# Side chains at the interface of a XisI minibinder

The target is XisI, a protein from cyanobacteria (Cyanophyceae); the sequence here may be a single domain of it. Its site centres on a strand near the C-terminus, along with neighbouring strands and loops. A 74-residue minibinder pairs its first strand with that target strand and lays a helix alongside. All structures and changes in binding are computed, not measured.

Target sequence: MDRLEHYRESIKKFLKQYADSNQNSDISVQLVCDTENDRYLLLDIGWQNSRRVHDCIFHFDIIDGKIWLQENNTDLEIDEYLEEMGISPKEISLCAQVFRLRRVIVKQM

Starting binder: SKDERELWILDVGIGSRTYPLIFEVFPLPEGGILPVMIGKSPSISLKKAKRILKKNREEIMSMFQELYNEVYLN

Each mutant carries one replacement in the running best, which at first is the starting binder.

## The helix and the start of the strand

Does the K55E mutant retain less affinity for the target than the running best? No, it is predicted to hold far more, and it becomes the running best. The binder's helix residue K55 only grazes target L94, and the glutamate has no steady partner. Elsewhere, binder I14 now packs against target A96, while binder R17 gains a hydrogen bond to the target's T74 backbone and a salt bridge with its D75. The benefit may be indirect, since contacts at position 55 do not explain it.

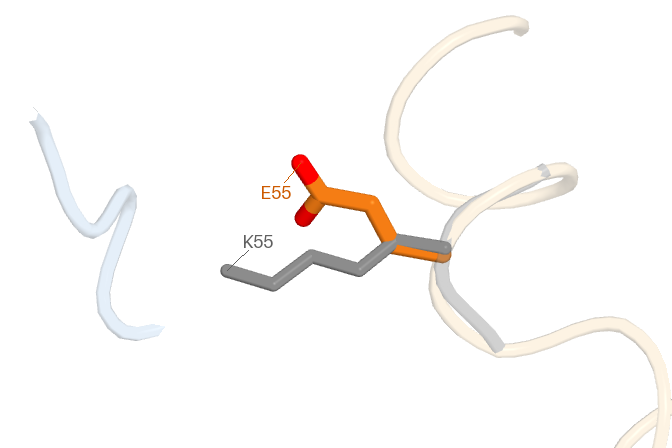
K55E, with the old binder overlaid on the new pose, the old side chain gray and the new one orange; target residues, blue in the close-ups, are too distant to appear here. Throughout, dashed lines are the polar contacts of just the one model drawn; the text follows the consensus of the predictions, so the two can differ.

Is the D3E mutant likely to gain or lose affinity? It is likely to lose affinity. In this binder loop, either residue makes the same backbone hydrogen bond with target Q108. Binder N56 stops packing against target V98, but the link to a slightly longer acid at position 3 is unclear.

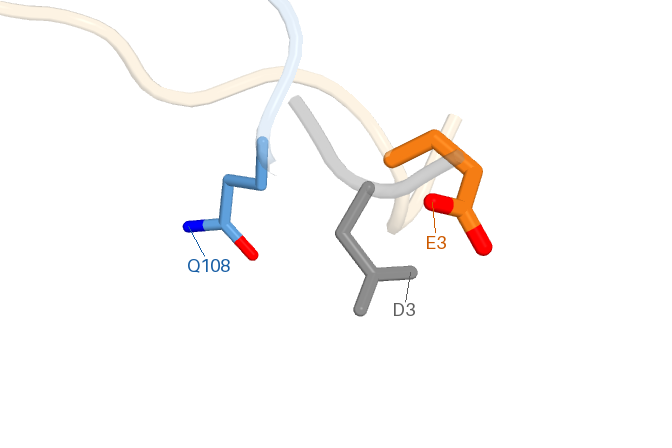
D3E beside target Q108.

Would R51K make the binder better? Probably not; it looks worse. From the binder's helix, R51 packs against target P89 and L94 and hydrogen-bonds to the backbone of P89 and I92. Lysine trades these for packing and a salt bridge with target E77, and the strand pairing shifts around binder D11 and G13. Positive charge alone seems insufficient; arginine's broad, hydrogen-bonding tip probably matters too.

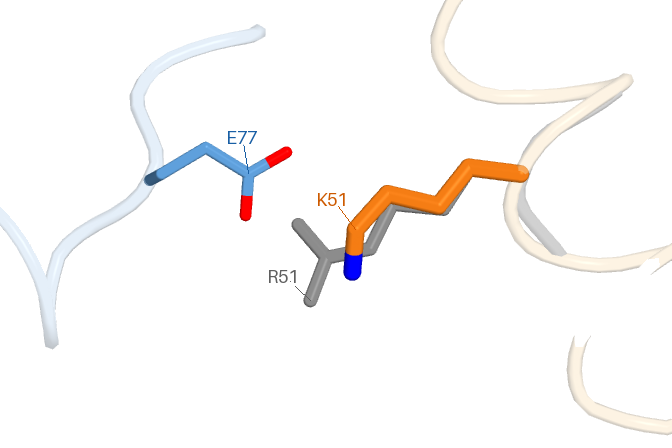
R51K with target E77, the old binder overlaid on the new pose.

For R5H, which way does binding move? Downward: predicted binding deteriorates. On the binder's strand, histidine keeps the backbone bond to target V106 and the packing against Q108, even adding a hydrogen bond to Q108. Farther along, however, binder D11 loses its backbone bond to target F99 and its salt bridge with target R100. That rearrangement may outweigh the local gain.

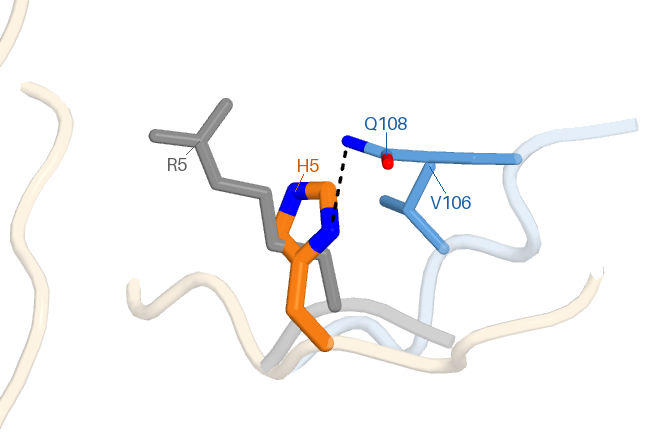
R5H with target V106 and Q108.

Does the N56V mutant retain less affinity than the running best? No, the prediction gives it more, and N56V is carried forward with K55E. Both side chains pack from the binder's helix against target V98, but valine plausibly makes a better nonpolar partner than an amide. Binder I14 also gains packing against target L94, and binder R51 a salt bridge with target D79, although binder R17 releases target T74 and D75.

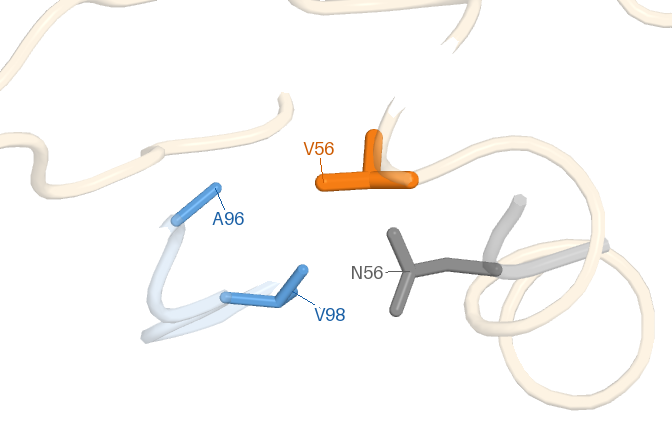
N56V with target A96 and V98.

Should E6R gain or lose affinity? It is expected to lose affinity. The binder's strand residue E6 packs against target R103 and I105 and forms a salt bridge with R103. Arginine gives up these contacts and brings positive charges together, so repulsion is a likely cause.

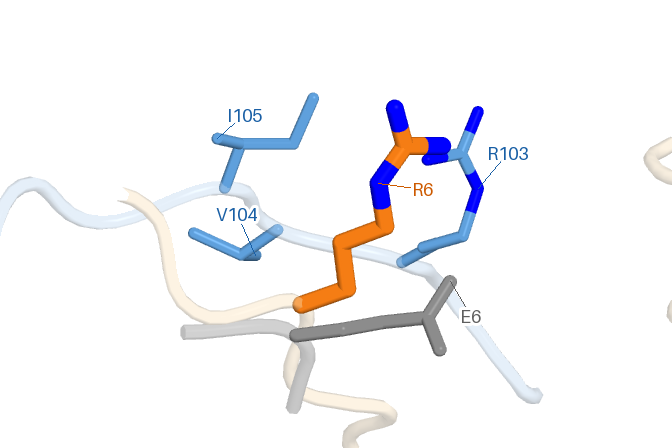
E6R with target R103, V104 and I105.

Would K54E improve the binder? Probably not; it looks about unchanged, and K54 stays. Neither residue at this helix position touches the target steadily, which may be why the charge reversal is tolerated.

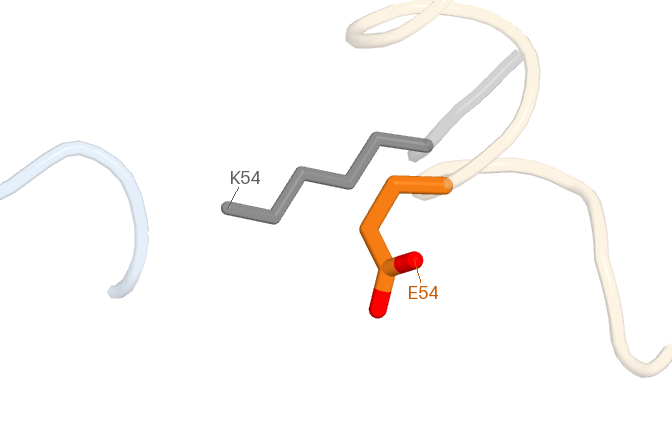
K54E, with no target residue near enough to show.

## The region facing target L94 to F99

In which direction does V12S shift binding? Downward: modelled binding deteriorates sharply. The binder's strand residue V12 only brushes target A96, Q97 and F99, and serine's contact is similarly faint. Binder E55 gains hydrogen bonds to the target backbone, while binder L67 loses its packing against target R102. Valine's branched, nonpolar side chain favors strands, so its role may be to hold the binder's own shape.

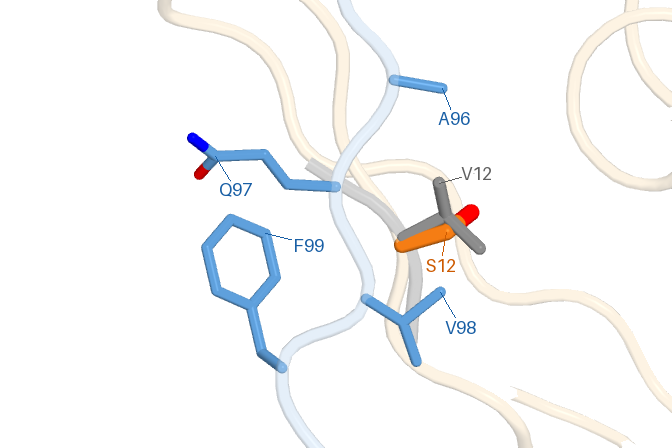
V12S beside target A96 to F99.

Does the V12Q mutant retain less affinity than the running best? Yes, it is predicted to retain far less. Glutamine packs against target V98, a firmer contact than valine makes, but binder I14 loses target L94 and binder L67 loses target R102. As with serine, a polar, less strand-favoring residue may unsettle its surroundings.

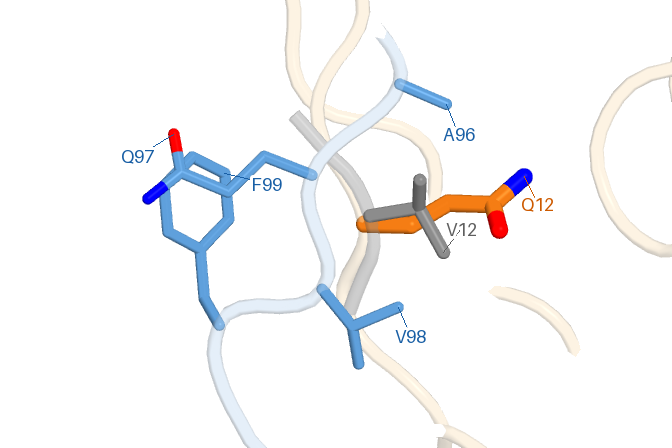
V12Q beside target A96 to F99.

Is R51E likely to gain or lose affinity? A loss is likely. In the running best, binder R51 forms a salt bridge with target D79, packs against D79 and L94, and hydrogen-bonds to the target's I92 backbone. Glutamate loses all this and puts a negative charge near D79. Binder K47 takes over the salt bridge, apparently without making up the difference. As with lysine, the loss suggests that arginine's combination of charge and shape suits this spot.

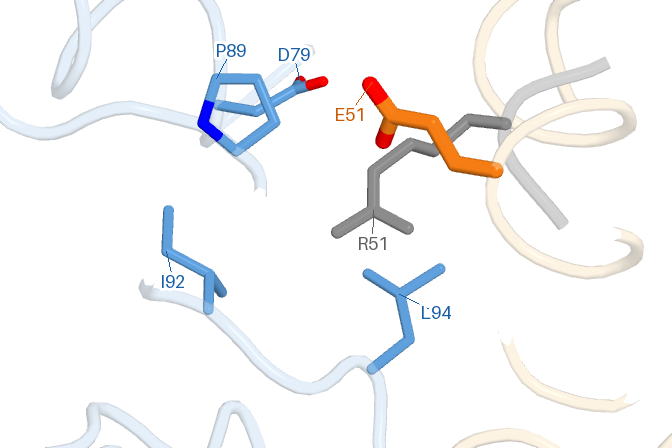
R51E with target D79, P89, I92 and L94.

Would I52L give a better binder? Probably not; the model makes it look worse. Both residues at this helix position graze target L94, and leucine also brushes A96. Binder I14 loses its packing against target A96 as other contacts form nearby. The altered branching may disturb local packing, though the evidence is thin.

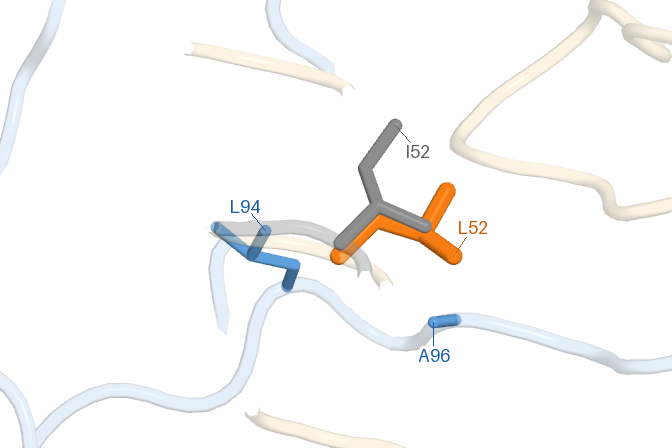
I52L near target L94 and A96.

## Side chains along the strand

Which way does I14F move binding? Upward: computed binding improves, and I14F joins the running best. Binder I14 packs against target L94 and A96, whereas phenylalanine keeps L94 and reaches L69, E71 and N72. The ring seems to fill a recess that isoleucine only partly covers. Binder K48 also gains hydrogen bonds to the target backbone at N72 and T74, although some polar contacts disappear elsewhere.

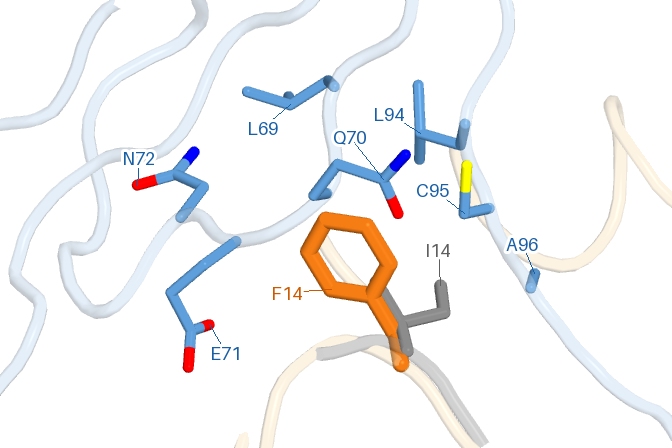
I14F among target L69 to N72 and L94 to A96.

Does the V12W mutant hold less affinity than the running best? Yes, far less by prediction. Despite its bulk, tryptophan merely skims target Q97, V98 and F99, as valine does, and binder R51 loses its bond to the target's I92 backbone. Small polar, longer polar and large aromatic replacements all fare badly here, suggesting a need for valine's compact, branched shape.

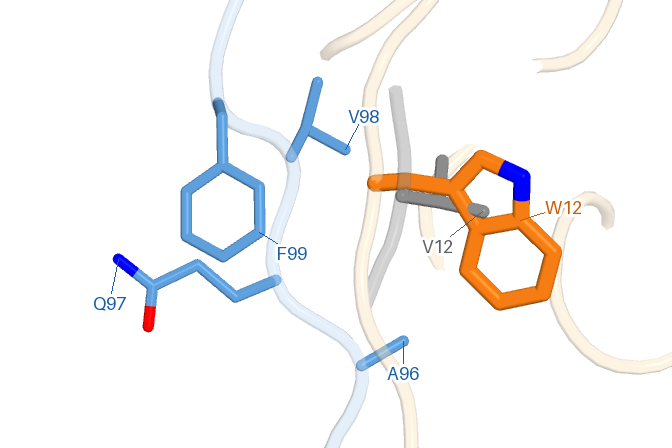
V12W beside target A96 to F99.

Will L10I gain or lose affinity? It will probably lose affinity. Both residues pack from the binder's strand against target L101, and the mutant even adds contacts elsewhere, including binder F14 against target C95. The contacts leave this loss unexplained.

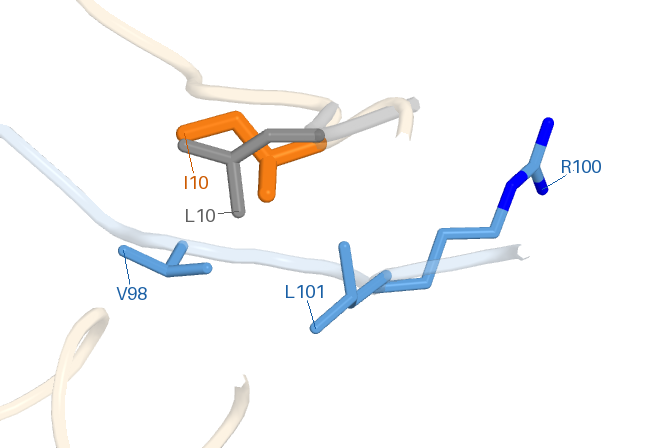
L10I with target V98, R100 and L101.

Would F14W make the binder better? Probably not; it looks far worse. Like the binder's phenylalanine, tryptophan packs against target L69, N72 and L94. It adds C95 and a hydrogen bond to the L69 backbone but loses E71. Taken with I14F, this suggests a recess that suits a single ring and takes a fused one awkwardly.

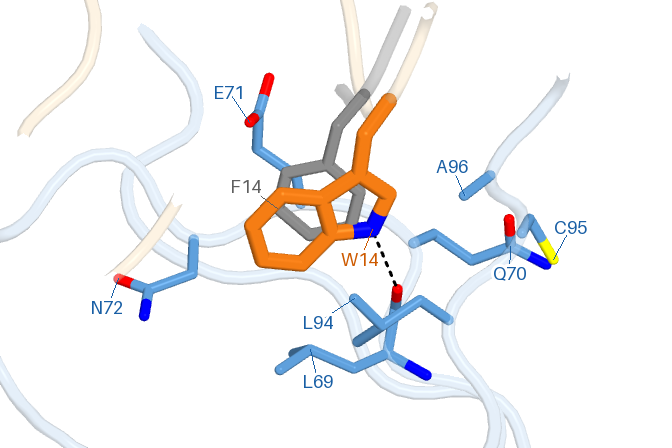
F14W among target L69 to N72 and L94 to A96.

What is the direction of any change with W8D? Downward: binding is predicted to deteriorate greatly. Binder W8 packs against target L101 and R103, while the mutant cannot be placed reliably, so its contacts are unknown. Aspartate removes a broad nonpolar surface and is a poor strand former; either could outweigh any attraction to the target's arginines.

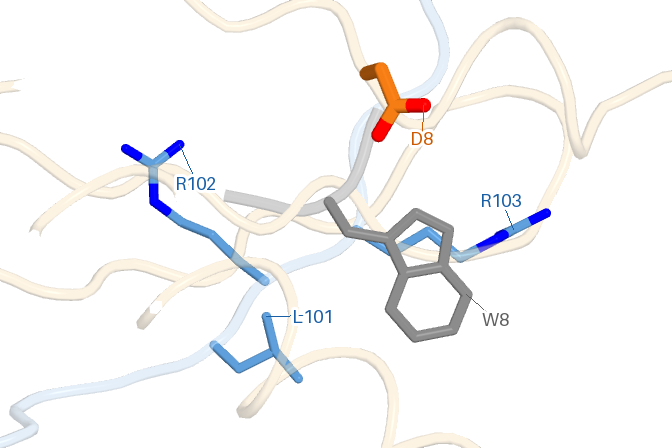
W8D overlaid on the earlier design's pose, with target L101, R102 and R103.

## Along the helix

Does the E55K mutant retain less affinity than the running best? Yes, it is expected to retain much less. In this design, binder E55 packs against target S93 and L94 and hydrogen-bonds to the L94 backbone. Lysine keeps only the L94 packing, and binder R51 loses its bond to target I92. Glutamate can accept a backbone hydrogen bond and might also steady the binder's lysine-rich helix, which could account for its advantage in both comparisons.

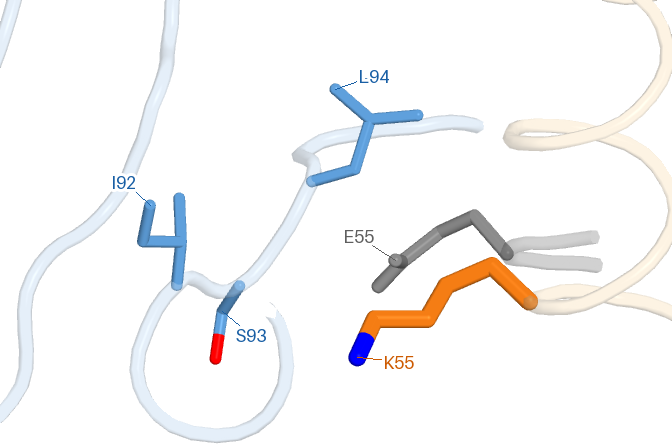
E55K with target I92, S93 and L94.

Is F64Y likely to gain or lose affinity? It is likely to lose affinity. From the binder's helix, F64 packs against target L101, which tyrosine scarcely reaches. Binder I60 also loses target V98, though binder F23 gains target L101. The added hydroxyl probably fits poorly in this nonpolar cluster.

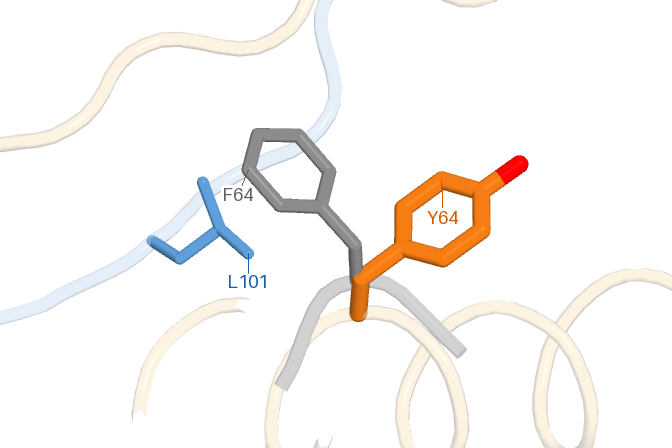
F64Y near target L101.

Would Y72W improve the binder? Probably not; it looks essentially unchanged, so Y72 stays. At the far end of the binder's helix, either ring only brushes target R103, so extra size seems to offer little.

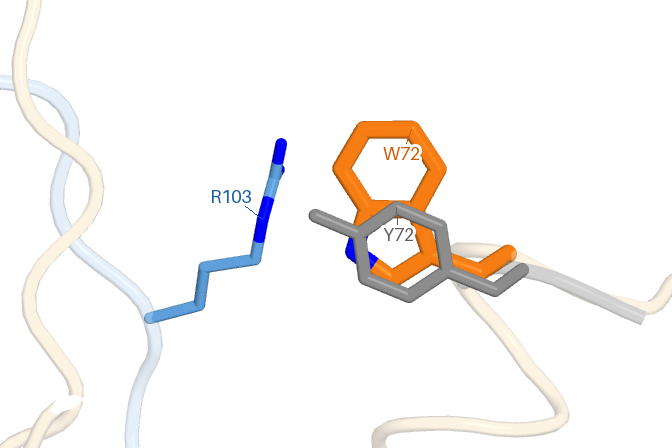
Y72W near target R103.

## What the target asks of a binder

The best design overall is I14F+K55E+N56V. It is predicted to bind far better than the starting binder, with a confidently modelled interface.

Final binder: SKDERELWILDVGFGSRTYPLIFEVFPLPEGGILPVMIGKSPSISLKKAKRILKEVREEIMSMFQELYNEVYLN

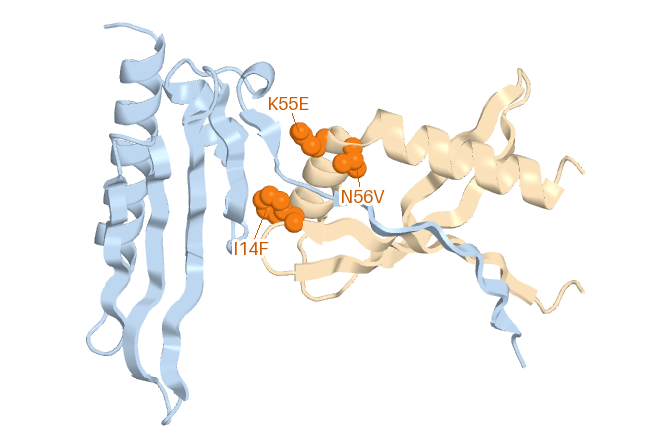
The final complex, with the target pale blue, the binder pale orange and the side chains that differ from the start as orange spheres.

The predictions favor a binder strand that pairs backbone to backbone along target Q97 to Q108. On that strand, they favor an acid at position 6 facing target R103, tryptophan at 8 and leucine at 10 against target L101, compact valine at 12, and phenylalanine at 14 between target L69 and L94. Binder D11 forms salt bridges with target R100 and R102, although its role is untested by replacement.

On the binder's helix, the predictions favor arginine at 51 for target D79 and I92, glutamate at 55 beside the target's L94 backbone, nonpolar valine at 56 against target V98, and phenylalanine at 64 against target L101. Positions 54 and 72 tolerate the replacements tried.

They disfavor like charges facing target R103 or D79, lysine at binder position 55, polar or bulky residues at 12, tryptophan at 14 and aspartate at 8. Even conservative replacements such as D3E, L10I, R51K, I52L and F64Y lower predicted binding, and an added hydrogen bond, as in R5H or F14W, does not ensure a gain.